User: An arginine on one strand of my target meets both helices of a 67-residue minibinder. The target is a DUF6593 domain-containing protein from Physalacriaceae.

Target sequence: MSQNASLILTLQPDNPCNTTITDQDDSGKTLYQVYTLYEPSVTTFVKNGAGDIIASWEWREIRSDIITLLGASPTPVSSWLKKSIVPLKDTVTFEDHAGRKYKWKGNGPGLSFELYREDDKIQPIARFRKSRRTADSTYTLAQLIFDERGEEIRDLIVISFLVLEKSRRETENSTVNRADVRALPAFSF

Starting binder: HETEKEKLIRKARKTPAAFAARGEQIRARGGPAMAVELENLRSDAEDAEKYFAHRLRKIEERERARQ

This is the structural model for those sequences.
Amino acid sequence: MSQNASLILTLQPDNPCNTTITDQDDSGKTLYQVYTLYEPSVTTFVKNGAGDIIASWEWREIRSDIITLLGASPTPVSSWLKKSIVPLKDTVTFEDHAGRKYKWKGNGPGLSFELYREDDKIQPIARFRKSRRTADSTYTLAQLIFDERGEEIRDLIVISFLVLEKSRRETENSTVNRADVRALPAFSF
Amino acid sequence: HETEKEKLIRKARKTPAAFAARGEQIRARGGPAMAVELENLRSDAEDAEKYFAHRLRKIEERERARQ
């Protein structure tokens, strides 16, 4: 029996730095536009359906990116999206405006992102499904899937996902050495 | 030993070949998914080109400022 999904968003193209995010059940309705400008600095922006910029982050080579959420001062991403200090742990936590805590699981290569409220470790409130070619040669678009509790903080879930997925793909694409910074943008190859 | 600029140029040179090889794999497979997969690849390739161009420009500006 499938989970009780309340909202499914699709991402096309499958690029967390430049994509259009729509309601799967209403593909003519754009809920977010994500784009990156490369001059004078590399900055990704998220616009909502009303055209408001609700977040932006400036890419940095060595230090954490600097994110500006709507209504807040610029801050390092690492101060907002907090990785576990336990080595190899795949979790990232953040808080909403009311101070409620949320945990992404699956922040690692090949893993599936699932978001939990910290008071409910059983039912994820959001999940990400990568785009995929099926056995019959059809194509399933990349999806963010929400229950009703996820919809309450939809903007934060979308923004946090995009930031984390960009970082994860950069790591997957990188030829690693000690001096290697974000040499490759977030790509699907 | 390889400088920061040389490393970036090497990575920038290798990336178009990687995108081209992936594109050929997608076209050889064909089918109804081909168009969507090629558009995803095109988007990634455009971002990579812009990113490397930005990085090279910043390095060259830094070098000019030292002269």

How do they fit together?

Reply: That target residue, Arg133, forms a salt bridge with binder Glu37 and lies against binder Arg29. The binder's second helix supplies most contacts, running from target Tyr139 past Asn15 to Tyr38. All structures and binding effects here are computed predictions, not experimental measurements. Each trial is compared with the parent sequence, the best design so far.

User: What does binder Glu39 to Gln do?

Reply: Predicted affinity decreases sharply. This second-helix glutamate only grazes target Gln12 and Pro13, yet the neutral amide leaves the binder without a reliable placement. Those faint contacts don't explain the loss.

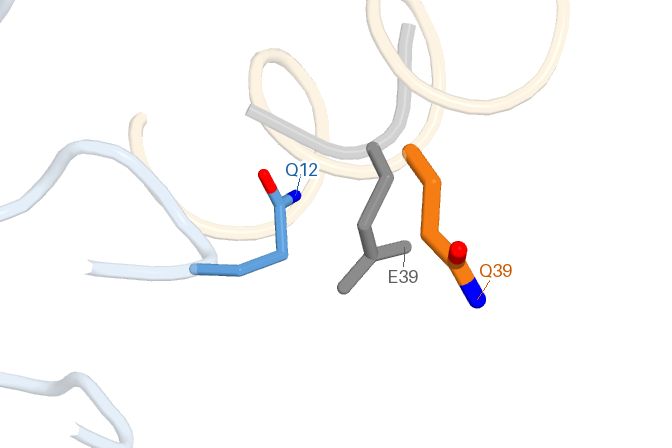
Binder Glu39 (gray) to Gln (orange), overlaid on the parent pose beside target Gln12 (blue). In every panel, a dashed line is a polar contact in that particular model; the text counts only contacts that most of the models share.

User: And Asp44 to Tyr with Asp47 to Trp?

Reply: The pair scores about level with the parent sequence, which stays. On the second helix, position 44 trades target Phe187 and Ser188 for hydrogen bonds to Arg169 and the Asp14 backbone. Position 47 trades hydrogen bonds to target Asn15 and Asn18 for packing against Cys17 and Trp59. The binder shifts and loses some Arg133 contacts, perhaps offsetting the gains.

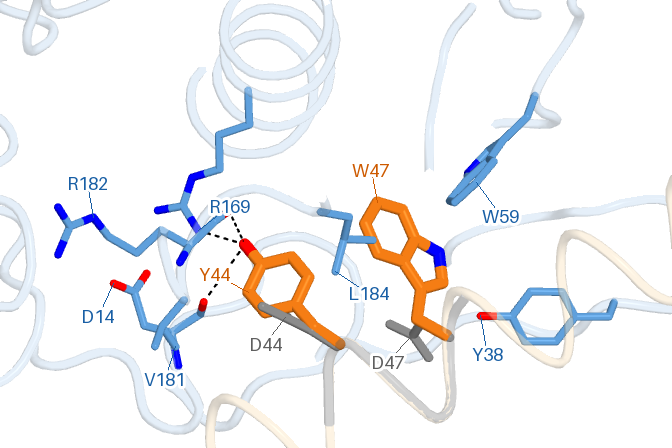
Asp44 to Tyr and Asp47 to Trp, with target Asp14, Trp59 and Arg169.

User: What about Arg29 to Ala?

Reply: The modelled interface deteriorates badly, and no dependable pose emerges. Arg29, on the first helix, rests against target Arg133 despite their like charges, so alanine may remove useful packing.

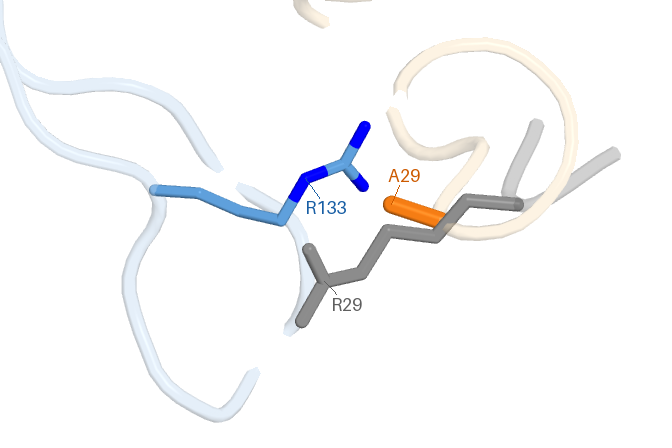
Arg29 to Ala, overlaid on the parent pose beside target Arg133.

User: Lys7 to Leu with Gly30 to Asp?

Reply: Predicted affinity is far lower, and the binder's placement becomes uncertain. First-helix Lys7 hardly reaches target Ala179, while the backbone of loop residue Gly30 hydrogen-bonds to target Arg133. The loop may need glycine's flexibility, but neither mutation is tested alone.

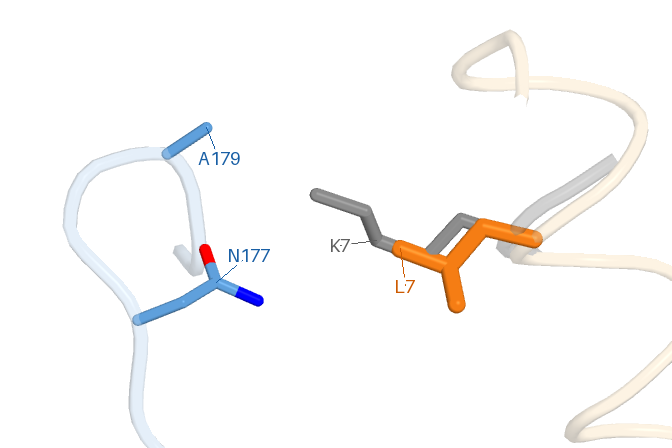
Lys7 to Leu, overlaid on the parent pose near target Asn177 and Ala179.

User: Val36 to Arg with Glu37 to Asp?

Reply: This variant scores below the parent sequence. Early in the second helix, Arg36 keeps target Tyr139 and adds Gln12, while Asp37 keeps the salt bridge but leaves Tyr139. Binder Arg29, Gly30 and Pro32 lose contacts with target Arg133 and Ser137, suggesting that the pair unsettles the loop.

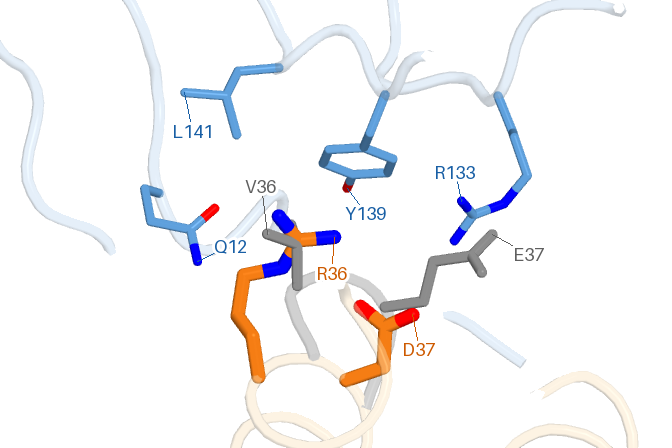
Val36 to Arg and Glu37 to Asp, with target Gln12, Arg133 and Tyr139.

User: How does Tyr51 to Leu fare?

Reply: Predicted affinity increases, and this becomes the parent sequence. The second-helix tyrosine touches target Tyr38, Val42, Trp59, Ala183 and Pro185; leucine keeps only Tyr38, and the binder shifts, shedding other hydrophobic contacts. A smaller side chain may let the helix settle better, though the contacts alone don't explain the gain.

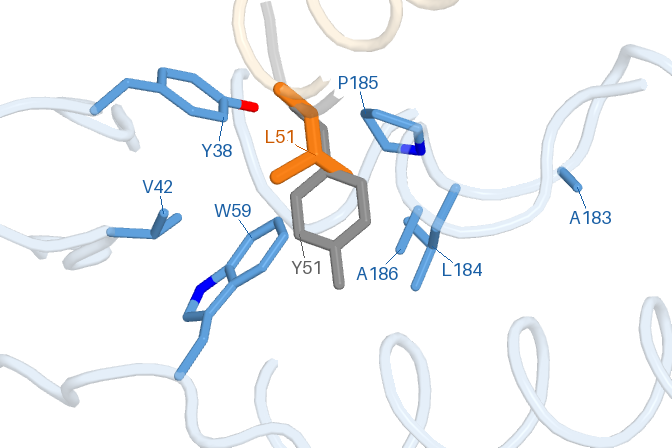
Tyr51 to Leu, with target Tyr38, Val42 and Trp59.

User: Asp44 to Leu with Arg55 to Lys?

Reply: The modelled interface improves, and both mutations carry forward. Asp44 by now only brushes target Asn15, whereas leucine nestles against Asn15, Ala186 and Phe187. Farther along the helix, position 55 exchanges a salt bridge with target Glu61 for packing against Phe189 and a hydrogen bond to its backbone. Covering nonpolar surface plausibly helps, but the credit can't be divided.

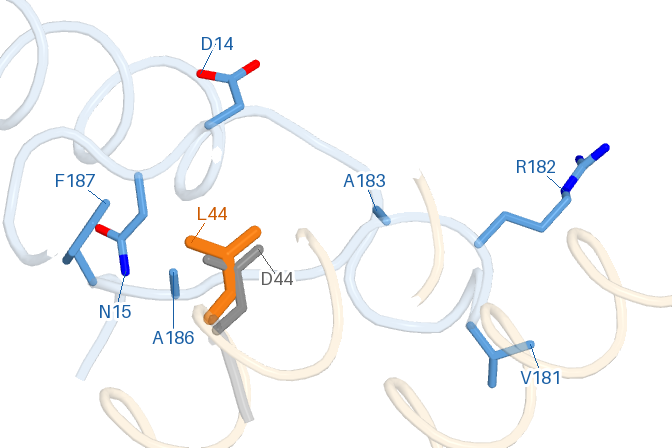
Asp44 to Leu, with target Asn15, Ala186 and Phe187.

User: Ala48 to Ser?

Reply: Predicted affinity is essentially unchanged, so alanine stays. Both side chains merely skim target Ala186 and Phe189 from the second helix, and the added hydroxyl finds no steady target partner.

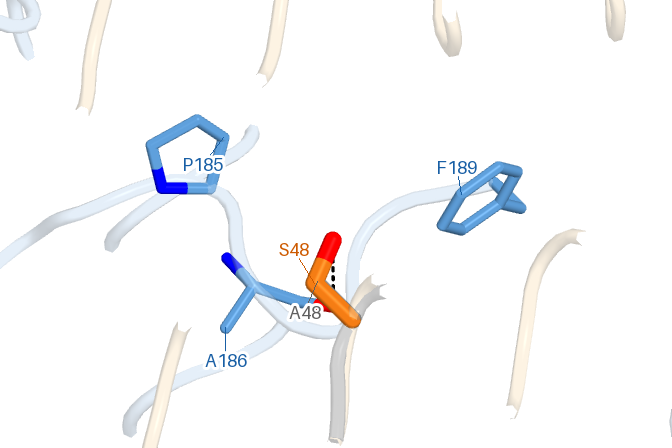
Ala48 to Ser, with target Pro185, Ala186 and Phe189.

User: What comes of Lys50 to Asn with Arg57 to Tyr?

Reply: The pair scores far below the parent sequence, with no trustworthy pose. Late in the second helix, Lys50 lies against target Tyr38, while Arg57 forms a salt bridge with target Glu39 and hydrogen-bonds to the Pro40 backbone. Losing reach or positive charge at either position could be responsible.

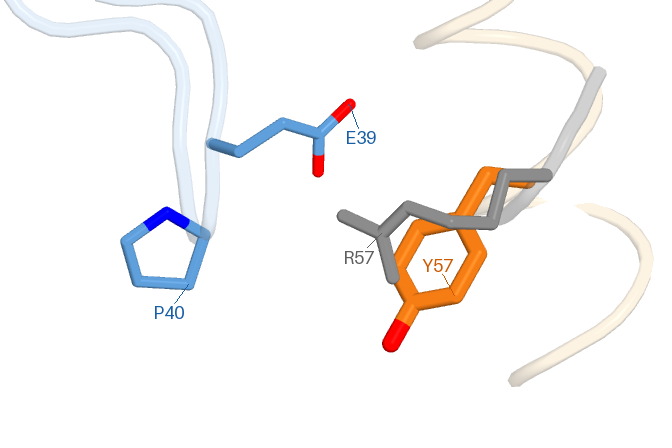
Arg57 to Tyr, overlaid on the parent pose beside target Glu39 and Pro40.

User: Ala35 to Pro?

Reply: The modelled interface holds steady, and the parent sequence stands. Neither residue makes lasting contact with the target. Proline often breaks helices, but is probably tolerated this near the second helix's start.

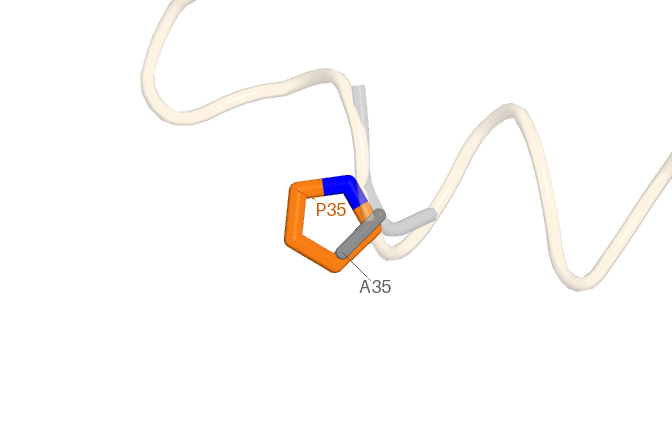
Ala35 to Pro, with no target residue close enough to draw.

User: Leu41 to Val?

Reply: Predicted affinity hardly moves, so leucine remains. Either second-helix residue only grazes target Leu184. Binder Pro32 and Ala33 lose their packing against target Ser137 and Arg133 at no evident cost.

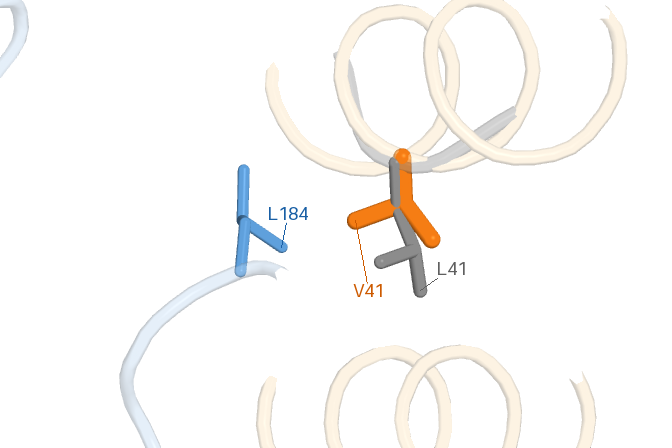
Leu41 to Val, with target Leu184.

User: How about Asp47 to Ser?

Reply: It scores about the same and is not kept. Serine preserves the hydrogen bond to target Asn15 but gives up Tyr38, while binder Ser43 adds a backbone hydrogen bond to Asn15. A small polar group seems sufficient.

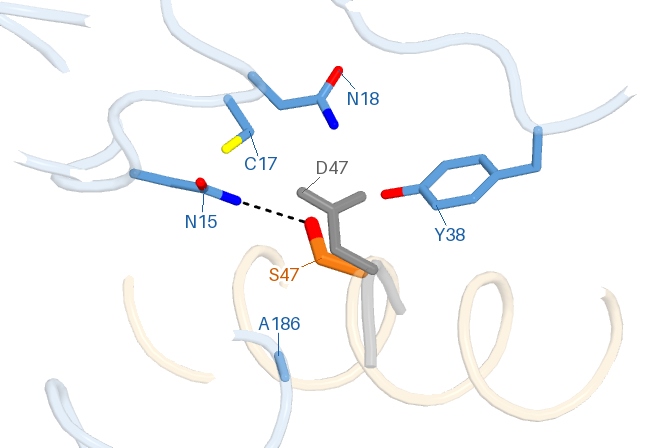
Asp47 to Ser, with target Asn15, Asn18 and Tyr38.

User: Arg29 to Glu?

Reply: Predicted affinity stays level, and arginine remains. Glutamate still lies against target Arg133, removing the like-charge pairing without forming a salt bridge. Given alanine's result in an earlier parent sequence, length appears to matter more than charge.

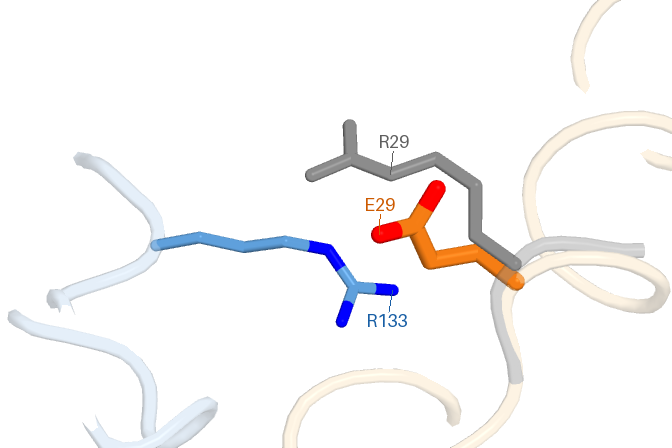
Arg29 to Glu, with target Arg133.

User: And Glu37 to Ser?

Reply: The variant scores alongside the parent sequence without replacing it. Serine loses the salt bridge to target Arg133 and scarcely reaches Tyr139, and nearby loop contacts disappear. New contacts from binder Val36 to target Leu141 and binder Glu39 to target Gln12 may compensate. Loop losses alone therefore may not explain the result for Arg36 with Asp37.

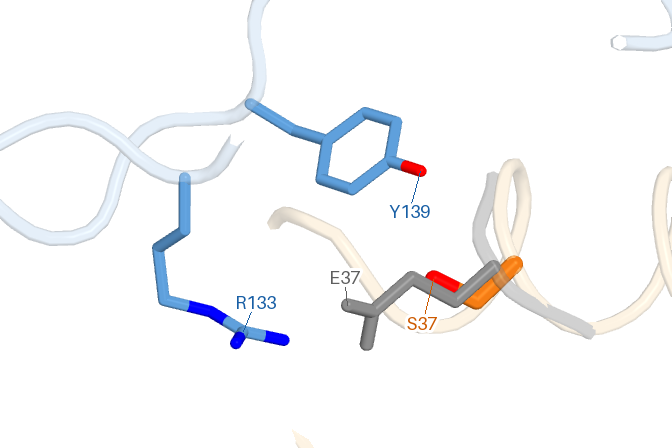
Glu37 to Ser, with target Arg133 and Tyr139.

User: Val36 to Ile with Ala48 to Ser?

Reply: Predicted affinity is little changed, and neither is adopted. The larger isoleucine keeps target Tyr139 and also reaches Leu141, while Ser48 stays at the margin of the interface.

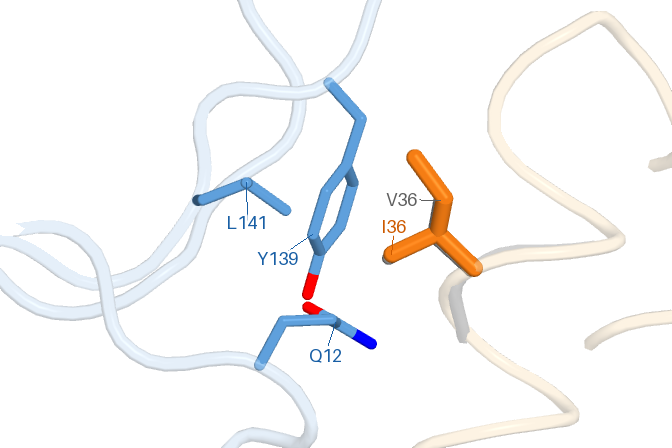
Val36 to Ile, with target Gln12, Tyr139 and Leu141.

User: What does Asn40 to Asp do?

Reply: The modelled interface fares about equally, so asparagine stays. Aspartate, on the second helix, retains hydrogen bonds to target Tyr139 and the Asp14 backbone but loses the one to Gln12. The retained bonds and new packing against target Pro13 may make its negative charge tolerable beside Asp14.

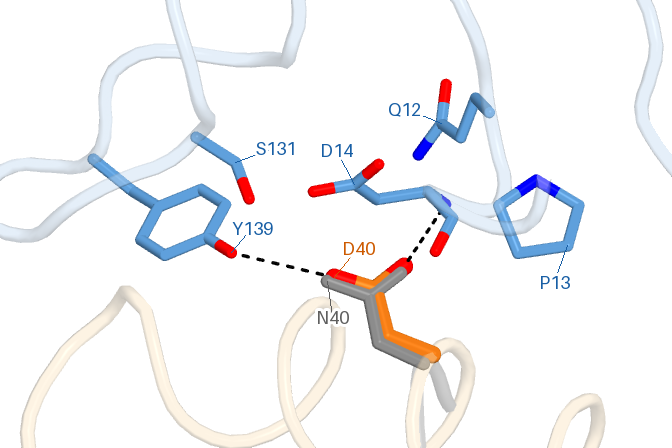
Asn40 to Asp, with target Gln12, Pro13, Asp14 and Tyr139.

User: Ala18 to Ile with Phe52 to Asp?

Reply: Predicted affinity is similar, and the parent sequence stands. Ile18, on the first helix, turns a glancing contact with target Leu184 into packing, while Asp52, on the second, loses phenylalanine's contact with target Phe189. The effects may cancel, or both may be small.

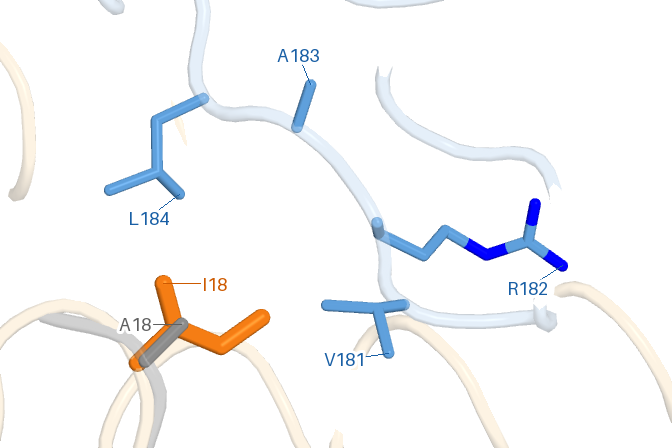
Ala18 to Ile, with target Val181 and Leu184.

User: Which design is best overall?

Reply: The one carrying Tyr51 to Leu, Asp44 to Leu and Arg55 to Lys, whose predicted affinity is far higher than the starting binder's.

Final sequence: HETEKEKLIRKARKTPAAFAARGEQIRARGGPAMAVELENLRSLAEDAEKLFAHKLRKIEERERARQ

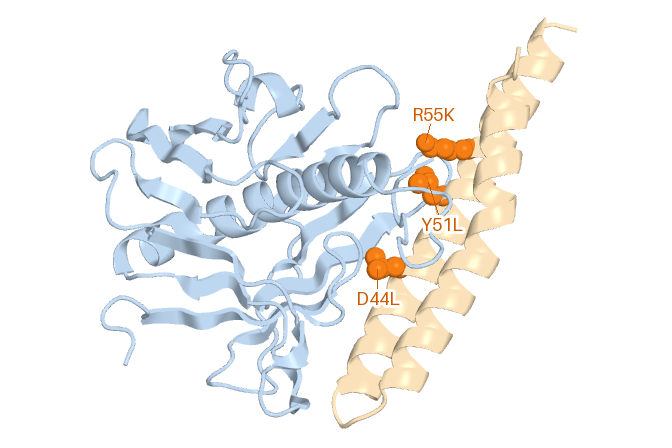
The final complex, with the target pale blue, the binder pale orange and the mutated side chains as orange spheres.

User: What does this target want from a binder?

Reply: The predictions favor a helix that mixes nonpolar packing with hydrogen bonds. In the final model, binder Leu51 meets target Tyr38, Trp59 and Phe189. Binder Leu44 and Lys55, favored as a pair, cover target Ala186, Phe187 and Phe189. Valine or isoleucine at binder position 36 suits target Tyr139, while polar side chains at 40 and 47 bond to target Asp14 and Asn15.

At the binder's edges, the predictions favor a long side chain of either charge at 29 against target Arg133, and keeping Lys50 and Arg57 beside target Tyr38 and Glu39. They disfavor alanine at binder position 29, glutamine at 39, and the pairs Leu7 with Asp30, Arg36 with Asp37, and Asn50 with Tyr57.